Client: What is the target, and where does the binder sit?

Consultant: It is bacterial tyrosine--tRNA ligase, possibly just one domain. The site is mostly helical, mixing nonpolar side chains with charged ones. Every structure and binding effect discussed here is computed, and none is an experimental finding.

Client: The target sequence is: MITEHAEAPHLRTLQKRLAKEVTIMVHSEEDYNAAVEASDILFGNATSAALKKLDEDTLLAVFEGVPRFEVAKSVLDEGVKAVDLFVDNAAVFASKGEMRKLVQGGGVSLNKEKLSAFDQVITSADLLDSKYLLVQRGKKNYFLIIAK

The starting design, a three-helix minibinder of 89 residues, is: SKGMKILLIYFFKIMGLMNELEAELKKENPDKKEVLKLAAQLKHFMNKFVGQFDKVFKPTMDKGRYNYNKAFFKEILDYLDFLEEKYGQ

This is the structural model for those sequences.
């Protein structure tokens, strides 16, 4: 039994055992490579095209734990300005001023593509898997909008 | 297969969080809030991983190997509970 005096070494031992057991479980280099590719989306290595190829279950696994917002699908069917969606409906940004500054600096992306205009119209055609919008605030802050 | 891909995605998240938690625990004075945050995140992804493991391997893996791995995953979750208890005081 490992005592609390050895907290970091014990965690490392558990980590090494987990890596060993997962290595034993994996029978397919193809599955491993696909998981690496999907995981790389979070770190800016992937394109918008790679994002759009993800099935729903893979997308949800990749973005597990990011903040989520729900909006009515009808809002997107009619078209909605990005500022209204990300500030008023989804609260991704604290204010319209904050969002405007970030868009001007190239710091806002929708589905891994830079938002070209603060008031760009977003429609249901932009939905991933007919349900999701992926919003980035800066390089590493991801938000998932779910259209219901 | 899709189930294995998802299992590996959760595995990669767990490994990264374990690296972060190890680094915090190695500090002379670990930040209680950071340890609690990382332990909670690890428990979340461990539970997702175990669920996905069951989907892929409960119907297919040798029963002895399946039970061995389930006991091991519980050992990890129990250790994270211990860290939360210790650093939550």
């Amino acid at each position: 039994m490992i005592t609390e005096h050895a907290e970091a070494p014990h965690l490392r031992t558990l980590q090494k055992r987990l890596a060993k057991e997962v290595t034993i479980m994996v029978h397919s280099e193809e599955d491993y490579n696909a998981a690496v590719e999907a995981s790389d989306i979070l770190f800016g290595n992937a394109t918008s095209a790679a994002l759009k190829k993800l099935d729903e279950d893979t997308l949800l696994a990749v973005f597990e734990g990011v903040p989520r917002f729900e909006v009515a699908k009808s809002v997107l069917d009619e078209g909605v300005k990005a500022v209204d969606l990300f500030v008023d409906n989804a609260a991704v940004f604290a204010s319209k001023g904050e969002m405007r500054k970030l868009v001007q600096g190239g710091g806002v992306s929708l589905n891994k593509e830079k938002l070209s205009a603060f008031d760009q119209v977003i429609t249901s055609a932009d939905l991933l898997d007919s349900k999701y919008l992926l919003v980035q605030r800066g390089k590493k802050n991801y938000f998932l909008i779910i259209a219901k | 297969s899709k189930g294995m891909k998802i299992l590996l995605i959760y595995f990669f998240k767990i490994m990264g969080l374990m690296n972060e938690l190890e680094a915090e625990l190695k500090k002379e004075n670990p930040d209680k809030k950071e340890v609690l945050k990382l332990a909670a995140q690890l428990k979340h992804f461990m539970n997702k991983f175990v669920g996905q493991f069951d989907k892929v391997f409960k119907p297919t893996m040798d029963k002895g190997r399946y039970n061995y791995n389930k006991a091991f995953f519980k050992e990890i979750l129990d250790y994270l509970d211990f860290l939360e208890e210790k650093y939550g005081q």

What comes of K5→V and G16→R in binder helix 1, with V56→I in helix 2?

Consultant: The result is a better predicted binder and becomes the incumbent, the design that further changes build on. Valine gives up lysine's hydrogen bond to target T58 but keeps target A34 and A35 and adds D31. Arginine reaches target F43, where glycine had no steady partner. Binder position 56 makes no lasting target contact either way. Added surface contact may help, though no change is isolated.

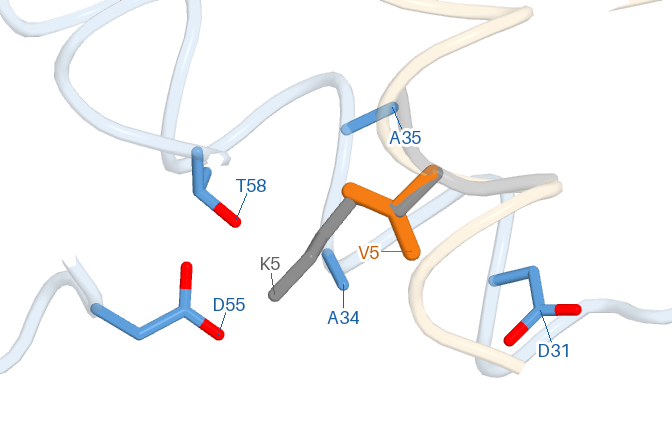
Binder K5→V near target D31, A34, A35 and T58, with the old side chain gray, the new one orange and target residues blue. In every panel, a dashed line is a polar contact in that particular model; some don't hold up in repeat predictions, and the text doesn't count them.

Client: What about L8→S and R16→P in helix 1, with Y87→E in helix 3?

Consultant: That is a far poorer predicted binder, so the incumbent stays. No reliable pose emerges, leaving the new contacts unknown. Previously, leucine lay against target V26, D31 and A35, arginine against target F43, and tyrosine hydrogen-bonded to target E7. Serine offers less nonpolar surface and proline tends to break helices, so either could contribute.

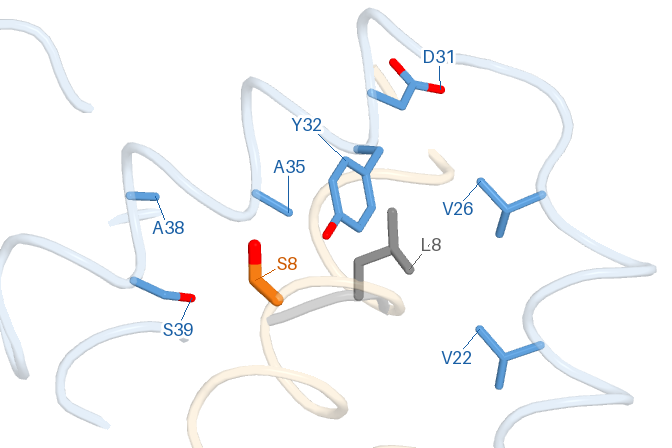
Binder L8→S, laid onto the earlier design's pose, near target V26, D31 and A35.

Client: And S1→N at the binder's tip, with L8→W and, in helix 3, K86→Y?

Consultant: They make a poorer predicted binder and are dropped. Asparagine retains the backbone hydrogen bond to target D31. Tryptophan adds target V22 and Y32 to leucine's partners, while tyrosine trades a salt bridge with target E7 for contact with target I2 and A6. Crowding or the lost charge pair may outweigh those additions.

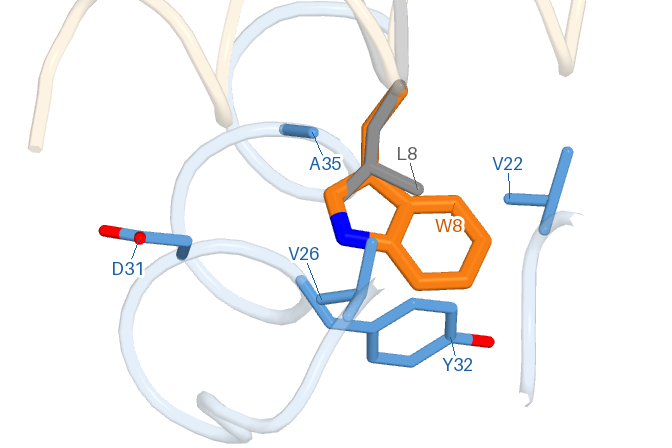
Binder L8→W among target V22, V26, D31, Y32 and A35.

Client: How does the trial of S1→T, I9→V and R16→N go?

Consultant: It gives a poorer predicted binder than the incumbent. Threonine keeps the backbone bond to target D31, and valine in helix 1 still meets target A35, A61 and V62. Asparagine loses arginine's contact with target F43, a plausible cost, although the smaller valine may also fit less snugly.

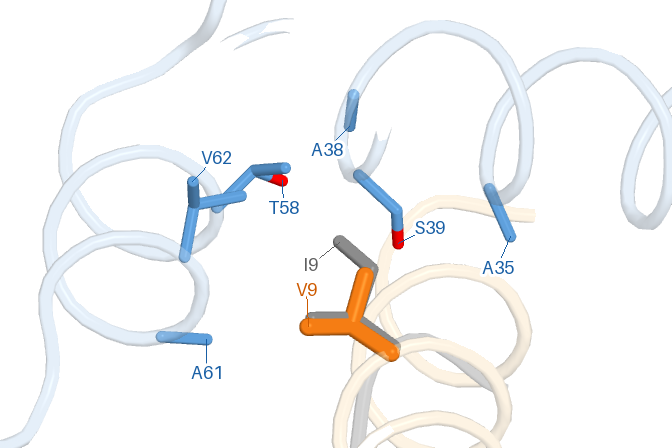
Binder I9→V beside target A35, A61 and V62.

Client: What about K13→R and M18→F in helix 1, with Y79→F in helix 3?

Consultant: This is a better predicted binder, and all three carry forward. Lysine touched target V62 and bonded to its backbone; arginine bonds to the backbones of target V62 and E64 and lies against L42 and F43. Binder F18 adds target L14 to L11 and Q15. Binder F79 loses the hydrogen bond to target E7's backbone but rests against that residue and target I2. Together they probably cover nonpolar surface more fully.

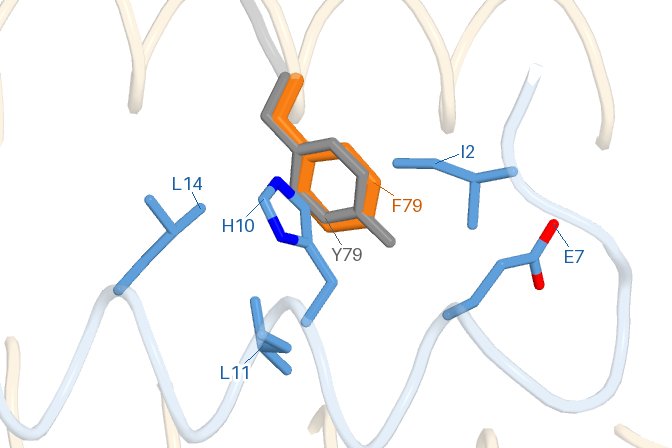
Binder Y79→F with target I2, E7, H10, L11 and L14.

Client: And L7→F with M15→Q, both in helix 1?

Consultant: The pair yields a better predicted binder, the new incumbent. Leucine had no steady partner, whereas phenylalanine reaches target V22 and M25. Methionine contacted target Q15 and L18, with a backbone hydrogen bond to the former; glutamine only grazes them and target A19. Binder N69 also meets target M25. Covering that nonpolar patch may explain the gain, but the changes are not separated.

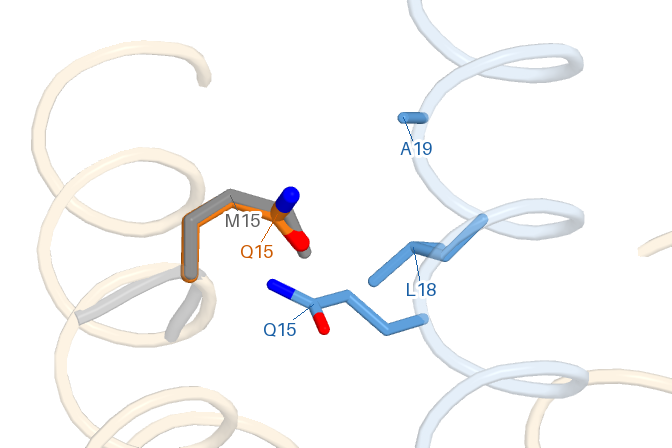
Binder M15→Q near target Q15, L18 and A19.

Client: What do R13→K, F18→M and N19→D in helix 1 do?

Consultant: They produce a far poorer predicted binder. Lysine returns to target V62, giving up target L42, F43 and the E64 backbone, and methionine loses target L14. Aspartate preserves the hydrogen bond to target Q15, so the contacts reveal no cost of its new charge.

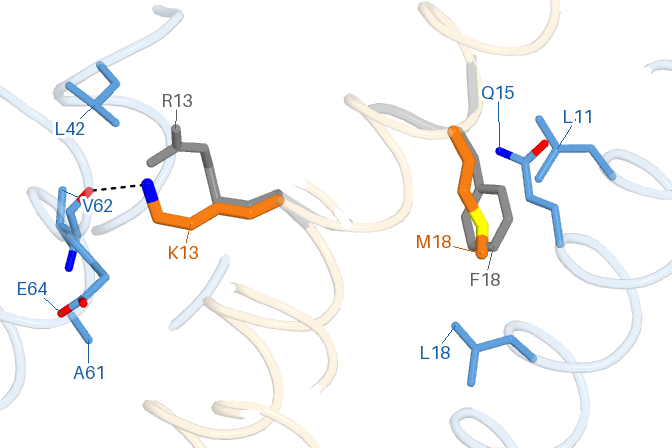
Binder R13→K and F18→M with target L11, Q15, L42, V62 and E64.

Client: How about K2→Q and L21→Y in helix 1, with F53→I in helix 2?

Consultant: That design is a poorer predicted binder. Glutamine replaces a salt bridge to target D55 with a hydrogen bond. Tyrosine still meets target L11, and isoleucine target M25, but binder F18 and F79 lose target L14 and E7 respectively. Weaker charge pairing and shifted packing could both matter.

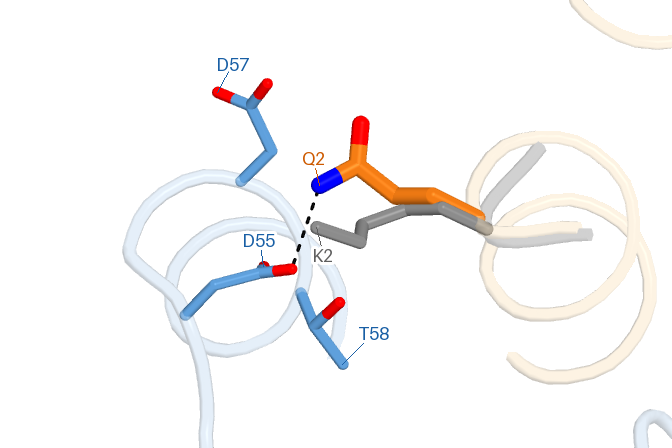
Binder K2→Q near target D55, D57 and T58.

Client: And L8→V, with F72→Q and L83→H in helix 3?

Consultant: It is a comparable predicted binder, so the incumbent stays. Valine holds target V26 and A35 but loses D31 and Y32. Glutamine leaves target L14, stays against R17 and L18, and bonds to the latter's backbone. Histidine touches target E7 as leucine did. The gains and losses may balance.

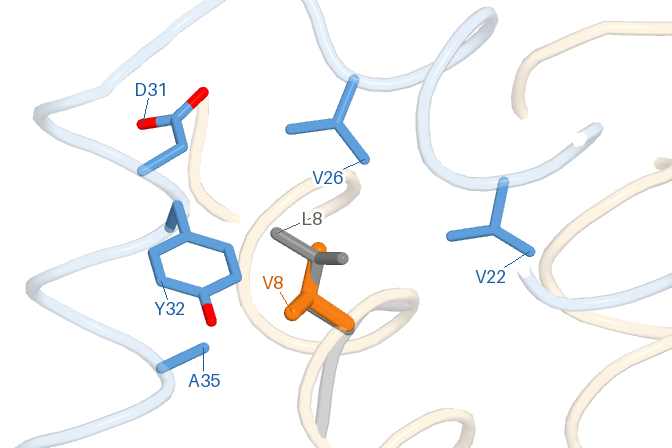
Binder L8→V among target V26, D31, Y32 and A35.

Client: What follows from R13→M, with F45→V and F53→K in helix 2?

Consultant: A far poorer predicted binder, which cannot be placed on the target with confidence. In the incumbent, the arginine engages target L42, F43 and E64, while the phenylalanines meet target E64 and M25 respectively. Removing both rings and arginine's hydrogen bonding might undermine the interface or the binder's own fold.

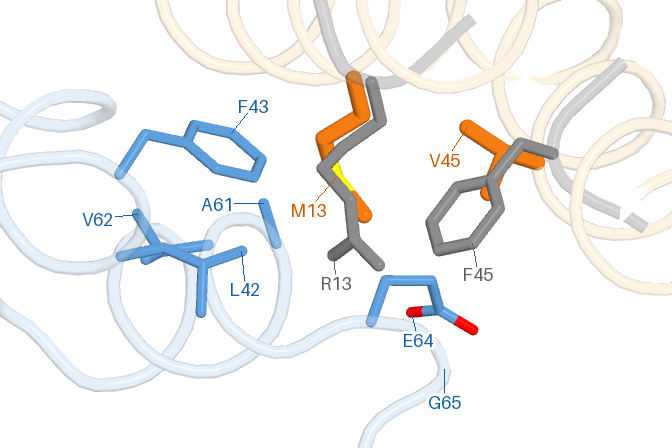
Binder R13→M and F45→V with target L42, F43 and E64.

Client: What if R13→K and F18→M come with I56→V?

Consultant: The variant is a poorer predicted binder. Lysine again loses target L42, F43 and the E64 backbone, methionine loses target L14, and binder position 56 still has no steady partner. This supports keeping binder R13 and F18 as a pair. The drop is smaller than with N19→D, suggesting that aspartate carries its own cost.

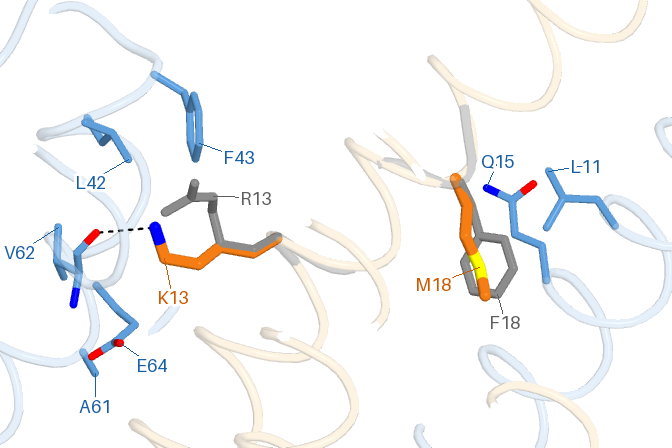
Binder R13→K and F18→M near target L11, Q15, L42, F43 and V62.

Client: And F53→V, with E75→Y in helix 3?

Consultant: This one is a far poorer predicted binder. Valine loses contact with target M25. Tyrosine bonds to target H10 and touches L14, but sacrifices the salt bridge with target R17, and binder F18 loses target L14. The new contacts apparently cannot compensate.

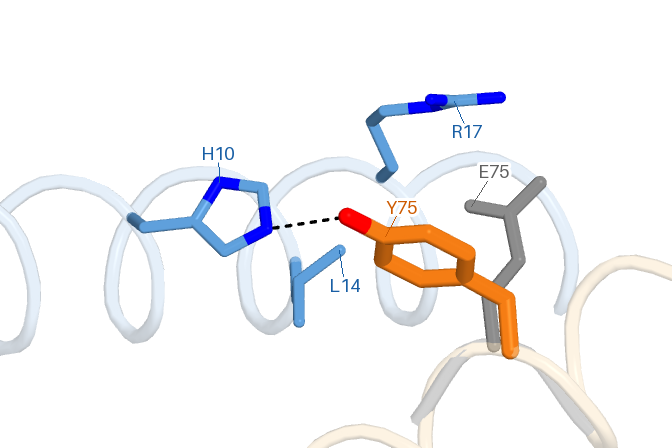
Binder E75→Y beside target H10, L14 and R17.

Client: How do I6→R in helix 1 and F73→Y and K86→F in helix 3 fare?

Consultant: They give a poorer predicted binder. Arginine keeps target D57 and A61, adding a salt bridge to target D55 and a hydrogen bond to T58. Tyrosine retains target L18. Phenylalanine touches target T3 in place of the salt bridge to E7, and binder R13 loses target L42. Both aromatic replacements of binder K86 accompany a decline, so its charge may matter.

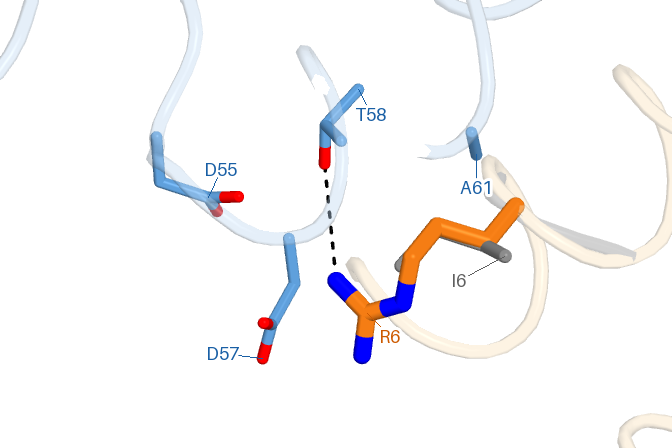
Binder I6→R near target D55, D57, T58 and A61.

Client: What about R13→K and F18→M with R16→Y?

Consultant: That combination is a far poorer predicted binder. The lysine and methionine shed the same contacts as before, and tyrosine fails to keep target F43. Neither binder position 13 nor 16 now covers that ring, which may explain the steeper fall than with I56→V.

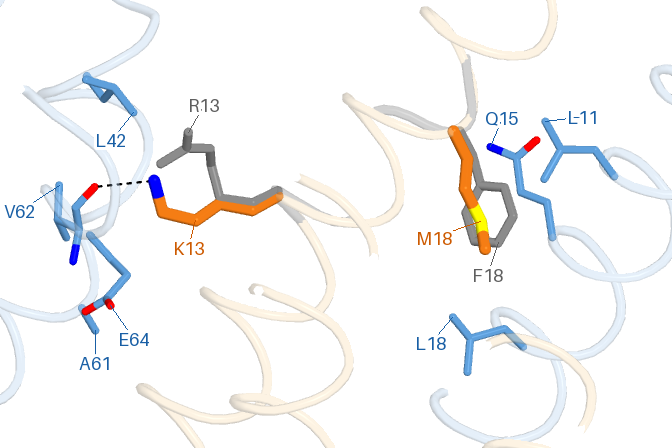
Binder R13→K and F18→M with target L11, Q15, L18, L42 and E64.

Client: And E22→R in helix 1, N29→T in the following loop, and Y87→E?

Consultant: The outcome is a similar predicted binder, leaving the incumbent in place. Arginine stays against target R12, now with like charges close, but adds target L11 and a hydrogen bond to target Q15. Glutamate swaps a hydrogen bond to target E7 for possible repulsion, and the loop position has no steady contact either way. The new contacts may offset the charges. Y87→E alone thus seems unlikely to explain the earlier loss of a reliable pose.

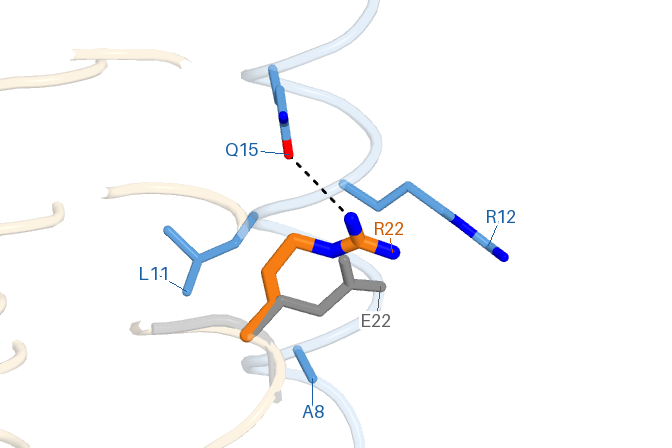
Binder E22→R near target A8, L11, R12 and Q15.

Client: What happens with F11→H in helix 1, R16→G and F53→H?

Consultant: The design is a poorer predicted binder. Binder H11 keeps target L18 and V22 but loses A19, glycine loses target F43, and binder H53 still meets target M25. The more polar histidines probably suit these nonpolar partners less well, and glycine may loosen the helix.

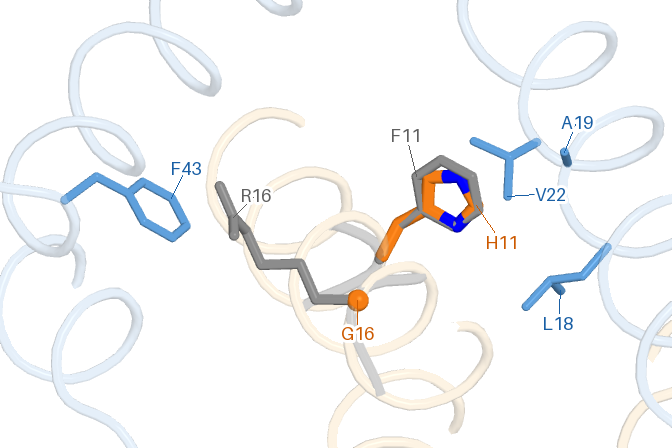
Binder F11→H and R16→G with target L18, A19, V22 and F43.

Client: Which design comes out best overall?

Consultant: The incumbent carrying K5→V, L7→F, K13→R, M15→Q, G16→R, M18→F, V56→I and Y79→F. It is a far better predicted binder than the start, with a confidently modelled interface.

Its sequence is: SKGMVIFLIYFFRIQRLFNELEAELKKENPDKKEVLKLAAQLKHFMNKFVGQFDKIFKPTMDKGRYNYNKAFFKEILDFLDFLEEKYGQ

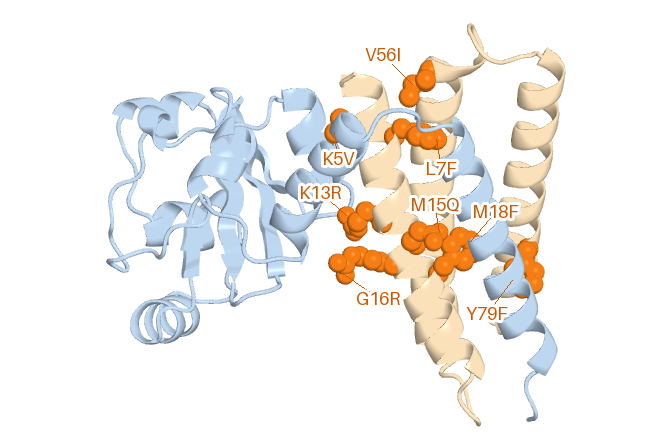
The whole final complex, with the target pale blue, the binder pale orange and side chains that differ from the start as orange spheres.

Client: So what does this target want from a binder?

Consultant: The predictions favor broad nonpolar coverage, though grouped changes leave individual contributions uncertain. Binder F18 and F79 cover target L11 and L14; binder F7, F11 and F53 cover the patch around target V22 and M25; and aliphatic binder V5, L8 and I9 surround target A35. Arginine is favored at binder positions 13 and 16, where its length reaches target F43. So are the salt bridges from binder K2, E75 and K86 to target D55, R17 and E7 respectively.

The predictions argue against combinations that remove those arginines or charge pairs, replace binder F53 with smaller or polar side chains, put serine or tryptophan at binder position 8, or introduce proline into helix 1 or aspartate at binder position 19.